The target is a carrier domain-containing protein from Streptomyces.

Target sequence: MTTVQPTEAQITATLKTALTDVLEPADLAHVDLDAIGPHTPLLSLPLDSITLVGAMSRIETEYRVFIPEQKAFAFKTVADLAGFVQERVQAKAARTAQ

Starting binder: SIREEIRREAIEKLEELKGELKDNPGLYNLAEAVLEEVKKSKSESKLAIVLAYLKAAVDGVKAGLDPYDREEMLTEIFTKAYNILRQ

Modelled complex:
Amino acid sequence: MTTVQPTEAQITATLKTALTDVLEPADLAHVDLDAIGPHTPLLSLPLDSITLVGAMSRIETEYRVFIPEQKAFAFKTVADLAGFVQERVQAKAARTAQ
Amino acid sequence: SIREEIRREAIEKLEELKGELKDNPGLYNLAEAVLEEVKKSKSESKLAIVLAYLKAAVDGVKAGLDPYDREEMLTEIFTKAYNILRQ
Repeated sequence: MTTVQPTEAQITATLKTALTDVLEPADLAHVDLDAIGPHTPLLSLPLDSITLVGAMSRIETEYRVFIPEQKAFAFKTVADLAGFVQERVQAKAARTAQ
Repeated sequence: SIREEIRREAIEKLEELKGELKDNPGLYNLAEAVLEEVKKSKSESKLAIVLAYLKAAVDGVKAGLDPYDREEMLTEIFTKAYNILRQ
């Protein structure tokens, strides 16, 4: 049985959708969604405590993983976030394969 | 009021989560401690961030986090909510 690993591109797209869902229109107007990619610094995004929790929750529910808050604050780029999600999906798959 | 609407929703989410914790007395008791602080708090801003955490917790449970991730999430969320409300 093969577990499908989400790609960095898929996770980036999920983040973009999450931003459209959690940001107020005024903040969203300042985000160039097309420019967001793996190298994008997460601190460059207009997220406060509430919208960060909301955005991470959207990613968590899509991939059925938990992203600890300390990790979310430690990610430098979208690629770091995507790598962590991939790692958690792999760890979950390893637990269920046993 | 906006604050009282936030409080009501936070209580609702906590009661929903407690229903999933009947076989985990440690987390159940922590959820009870958070519930008491939600009922006492006079701060709209603290209640708003706590509600955001509780919504994320309910969504994670409904999405089907495995038992390991679910326990880690609920422990983190209840601990943070408790500390926020008591500061």

All the structures and binding outcomes here are computed predictions, and none has been measured.

## Mutant 1: p.Ile49Leu

With p.Ile49Leu, the modelled interaction gets stronger, and this mutant becomes the parent, the design that further swaps build on. Both side chains sit in binder helix 3 against target Ser49 and Ile50, while elsewhere binder Lys80 stops packing against target Glu69. Since position 49 keeps its partners, leucine's different branching may simply fit them better.

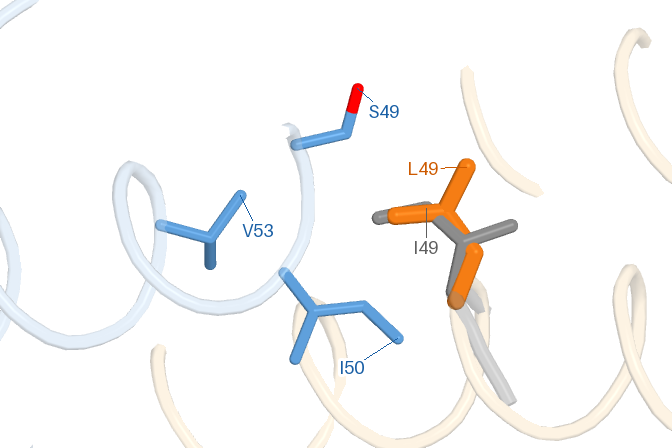
p.Ile49Leu beside target Ser49, Ile50 and Val53, with the old side chain gray, the new one orange and target residues blue. Dashes in these pictures mark polar contacts in a single prediction; the text counts only contacts that most of the models share.

## Mutant 2: p.Asp66Glu

The swap p.Asp66Glu weakens the modelled interaction, so the parent stays. Either acid reaches from the binder loop between helices 3 and 4 to form a salt bridge with target Arg95. The contacts don't explain the loss, though a longer, more flexible side chain may cost more to hold in place.

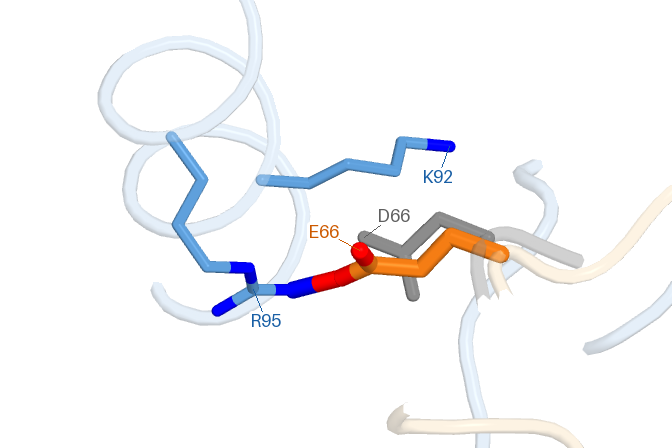
p.Asp66Glu with target Lys92 and Arg95.

## Mutant 3: p.Glu72Val

The modelled interaction gets weaker with p.Glu72Val, and the swap is dropped. In binder helix 4, Glu72 lies against target Phe66 and pairs with target Arg88. Valine still touches the ring but cannot make the salt bridge, which is the likely cost. Elsewhere, binder Asp69 loses contact with target Phe66, and binder Lys80 regains its packing against target Glu69.

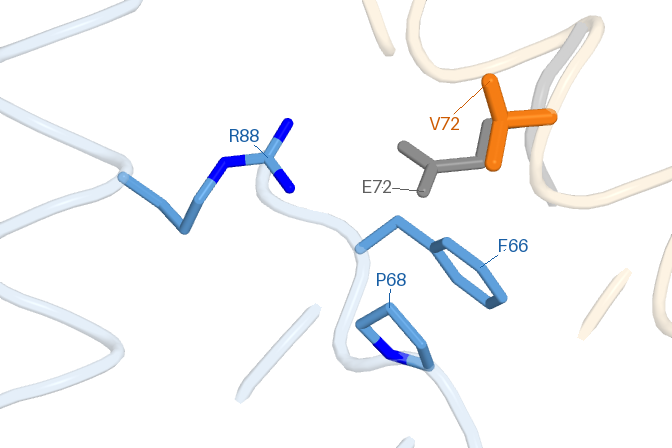
p.Glu72Val with target Phe66, Pro68 and Arg88.

## Mutant 4: p.Ala52Met

Introducing p.Ala52Met makes the modelled interaction much weaker. The parent keeps Ala52, whose methyl group on helix 3 rests against target Ile50 and Val53. The mutant has no reliably predicted placement on the target, which suggests that methionine is too large for this space.

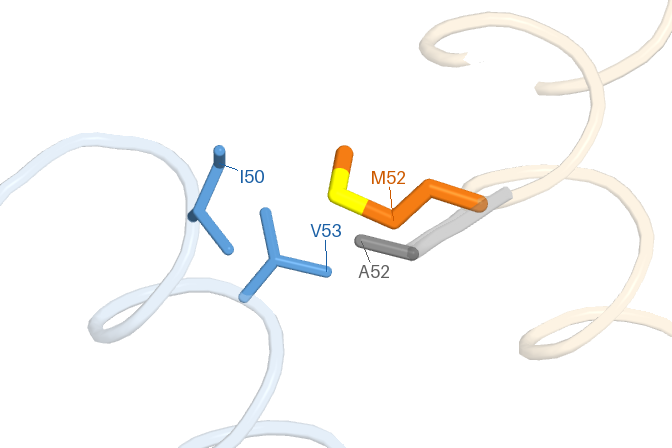
p.Ala52Met with target Ile50 and Val53.

## Mutant 5: p.Ala52Gly and p.Ala56Val

Together, p.Ala52Gly and p.Ala56Val greatly weaken the modelled interaction, and neither is kept. In the parent's helix 3, Ala52 meets target Ile50 and Val53, while Ala56 only grazes target Val53 and Ser57. How the mutant would sit on the target is uncertain. Glycine removes a packing methyl and can loosen a helix, and valine may crowd the interface, but their effects can't be separated here.

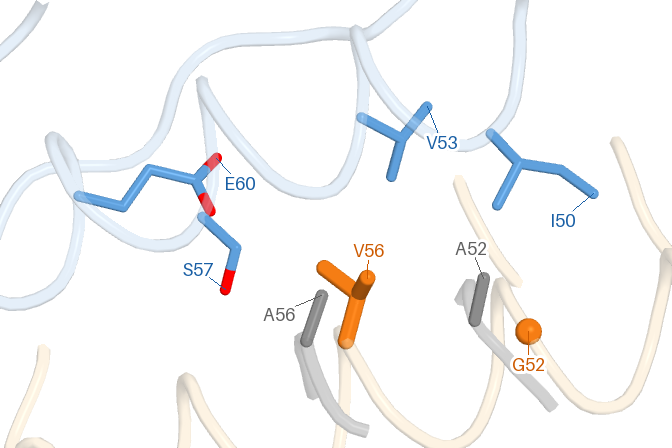
p.Ala52Gly and p.Ala56Val with target Ile50, Val53, Ser57 and Glu60.

## Mutant 6: p.Glu9Lys

After p.Glu9Lys, the modelled interaction is essentially unchanged, and the parent stands. Neither residue at this site in binder helix 1 makes lasting contact with the target, which is probably why even a charge reversal matters so little.

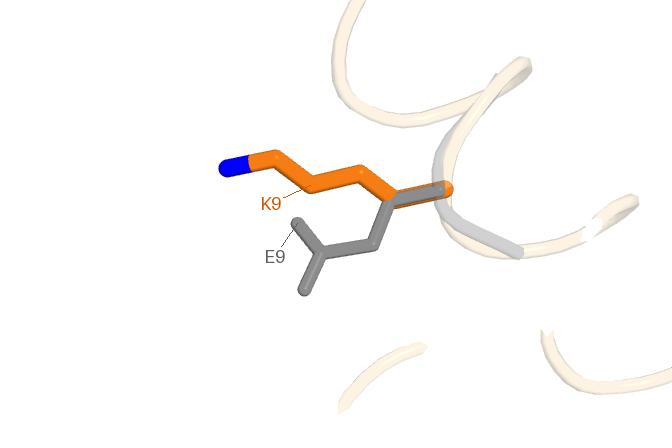
p.Glu9Lys, with no target residue near enough to draw.

## Mutant 7: p.Leu30Arg and p.Lys80Thr

Combining p.Leu30Arg and p.Lys80Thr strengthens the modelled interaction, and both pass into the new parent. Position 30, in binder helix 2, has no steady target partner before or after. In helix 4, the salt bridge from Lys80 to target Glu69 gives way to a hydrogen bond from Thr80. A short hydroxyl side chain may meet that acid more neatly than flexible lysine, but neither swap is tested alone, so the gain belongs to the pair.

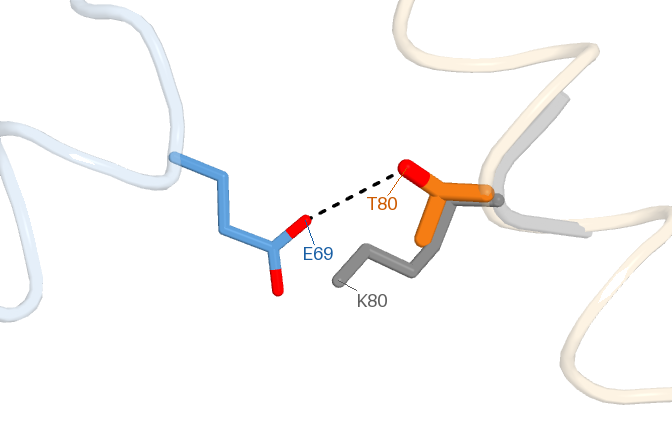
p.Lys80Thr with target Glu69.

## Mutant 8: p.Ala63His

The modelled interaction becomes far weaker with p.Ala63His, so alanine stays. Ala63, in binder helix 3, touches target Thr61 and hydrogen bonds through its backbone to target Arg64. Histidine keeps the Thr61 contact but loses that bond, perhaps because its ring holds the backbone away.

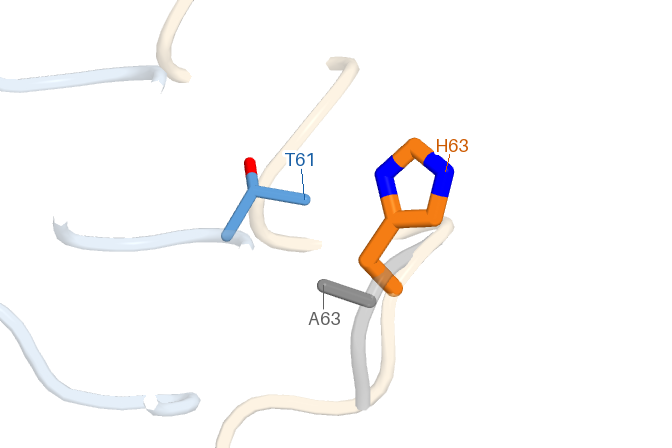
p.Ala63His with target Thr61.

## Mutant 9: p.Met73Leu

With p.Met73Leu, the modelled interaction weakens sharply, and the parent is retained. Both residues pack from binder helix 4 against target Phe66, so the contacts offer no clear cause. Methionine's flexible, unbranched chain may follow the ring in a way leucine cannot, although both are hydrophobic.

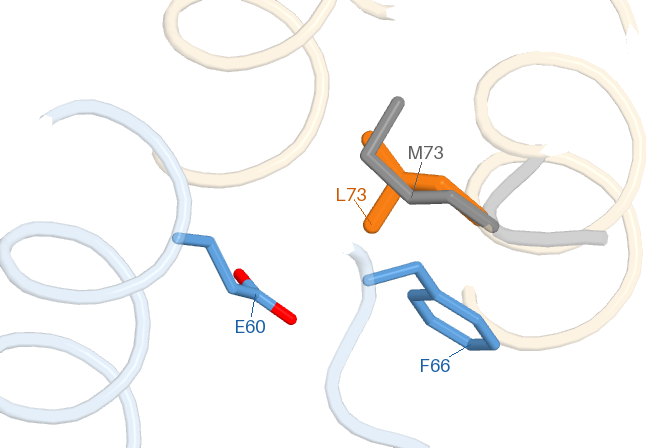
p.Met73Leu with target Glu60 and Phe66.

## Mutant 10: p.Ala52Ser and p.Asp66Glu

Pairing p.Ala52Ser with p.Asp66Glu leaves the modelled interaction much weaker, and both are discarded. Binder Ser52 still meets target Ile50 and Val53, and binder Glu66 still lies against target Lys92 and bridges to Arg95. On its own, p.Asp66Glu costs less in an earlier parent, hinting that serine adds a penalty by pressing a hydroxyl against nonpolar side chains. Serine is not tested alone, however.

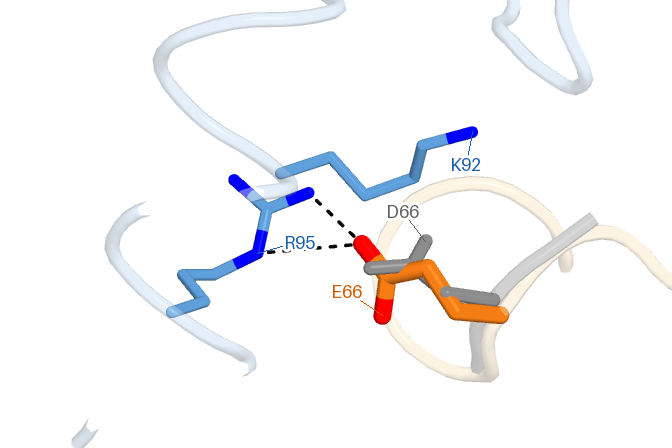
p.Asp66Glu beside target Lys92 and Arg95.

## Mutant 11: p.Leu65Lys

The swap p.Leu65Lys gives a far weaker modelled interaction and is not carried forward. Leu65, in the binder loop, nestles against target Arg64 and Val65, whereas lysine yields no trustworthy arrangement of the complex. Lost hydrophobic packing and a positive charge beside Arg64 could both contribute.

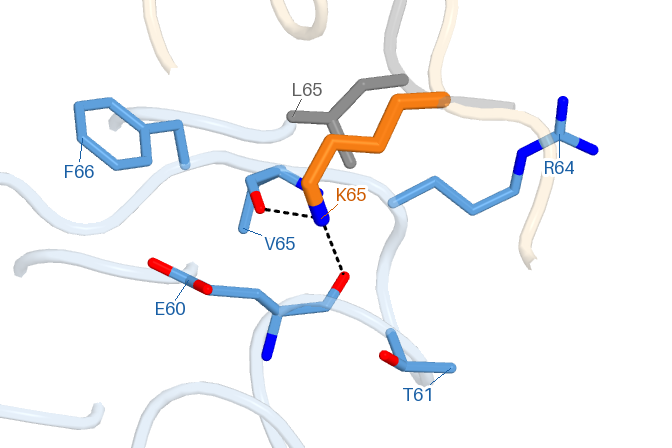
p.Leu65Lys with target Glu60, Thr61, Arg64, Val65 and Phe66.

## Mutant 12: p.Ala63Glu

Making p.Ala63Glu weakens the modelled interaction by a wide margin, leaving the parent in place. Like histidine, glutamate touches target Thr61 but loses the backbone hydrogen bond to target Arg64. The same loss from two chemically different residues points to size as the likely problem.

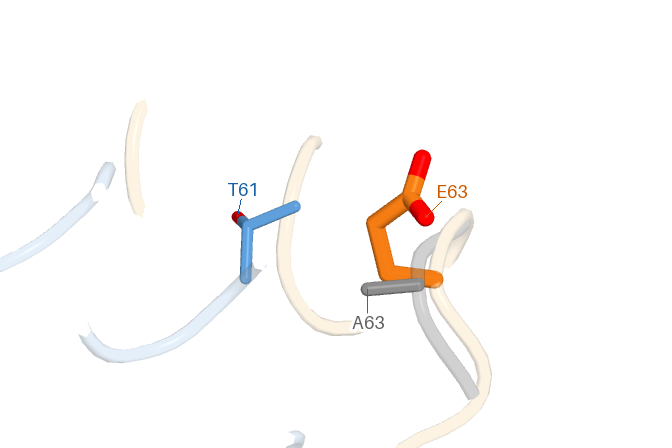
p.Ala63Glu with target Thr61.

## Mutant 13: p.Glu76Ser

The modelled interaction gets stronger with p.Glu76Ser, which joins the parent. Glu76, in binder helix 4, contacts target Phe66, Pro68 and Glu69 and hydrogen bonds to the Glu69 backbone, but it also brings two negative charges close together. Serine keeps only the Phe66 contact. Relief from that repulsion seems to outweigh the lost packing and hydrogen bond.

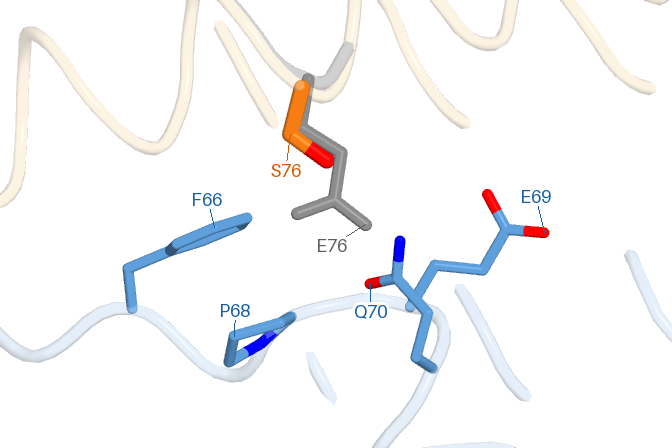
p.Glu76Ser with target Phe66, Pro68, Glu69 and Gln70.

## Mutant 14: p.Met73Glu

A much weaker modelled interaction follows p.Met73Glu, so the parent keeps methionine. Glutamate still reaches target Phe66 but places its charge near target Glu60. Repulsion plausibly contributes, though the loss with uncharged leucine suggests that methionine's shape matters too.

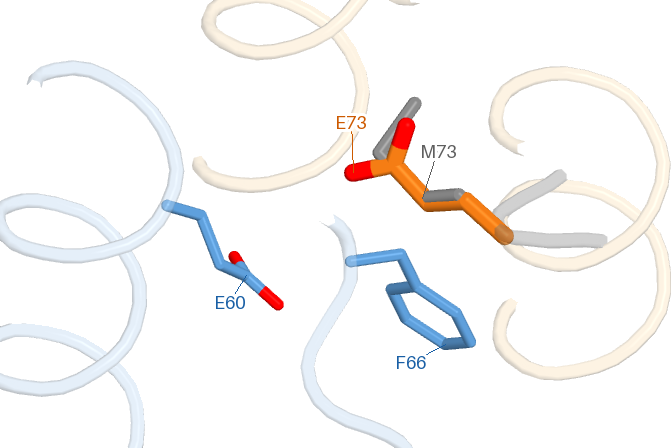
p.Met73Glu with target Glu60 and Phe66.

## Mutant 15: p.Ala52Val

With p.Ala52Val, the modelled interaction gets far weaker, and the swap is set aside. Valine touches the same target residues as alanine, Ile50 and Val53, so no lost partner explains it. Taken with the methionine result, this suggests a tight space that suits one methyl group. Valine is also less favorable in a helix.

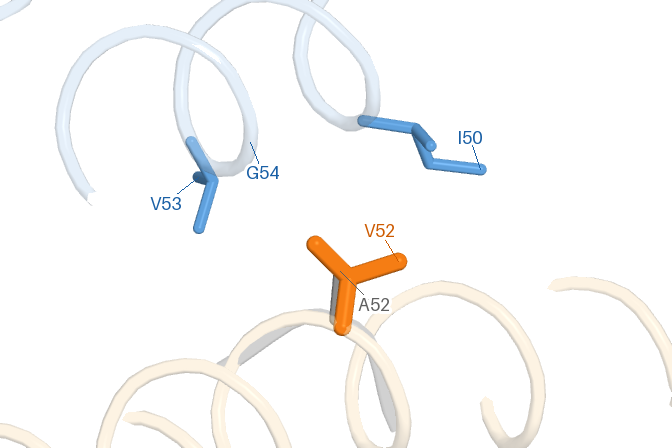
p.Ala52Val with target Ile50, Val53 and Gly54.

## Mutant 16: p.Asp69Glu and p.Thr80Asn

The swaps p.Asp69Glu and p.Thr80Asn, both in binder helix 4, leave the modelled interaction about level, and neither is adopted. Binder Asp69 forms salt bridges with target Arg88 and Arg95. Glutamate keeps only the Arg88 bridge, but adds packing against target Val65 and Phe66 and a hydrogen bond to the Phe66 backbone. Binder Asn80 retains threonine's hydrogen bond to target Glu69 without its packing. These gains and losses may cancel.

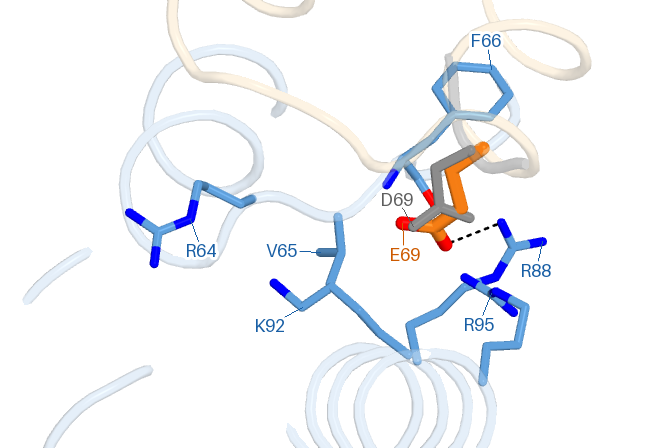
p.Asp69Glu with target Arg64, Val65, Phe66, Arg88, Lys92 and Arg95.

## The overall best design

Mutant 13 ranks highest, carrying p.Leu30Arg, p.Ile49Leu, p.Glu76Ser and p.Lys80Thr. Its modelled interaction is much stronger than the starting binder's, and its interface is predicted with confidence.

Final binder: SIREEIRREAIEKLEELKGELKDNPGLYNRAEAVLEEVKKSKSESKLALVLAYLKAAVDGVKAGLDPYDREEMLTSIFTTAYNILRQ

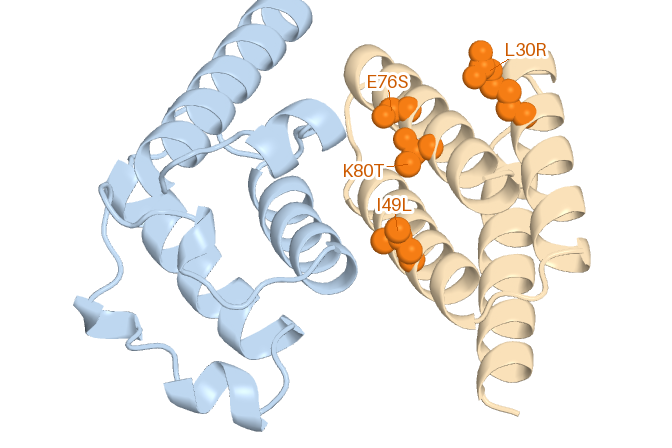
The whole final complex, with the target pale blue, the binder pale orange and side chains that differ from the start as orange spheres.

## What this target wants from a binder

The predictions favor closely fitted nonpolar side chains: binder Leu49 and Ala52 around target Ile50, Ala63 against target Thr61, Leu65 against target Arg64 and Val65, and Met73 on target Phe66. Binder Tyr53 also contacts target Val53 and hydrogen bonds to target Glu69, though no swap tests it.

They also favor acids at binder positions 66, 69 and 72, facing target Arg88 and Arg95, with aspartate preferred at 66. Near target Glu69, small neutral polar residues do well: serine at binder position 76 and, less certainly, threonine at 80.

On the binder, the models argue against added bulk at 52 or 63, lysine at 65, leucine or glutamate at 73, removing the acid at 72, and leaving an acid at 76 beside target Glu69.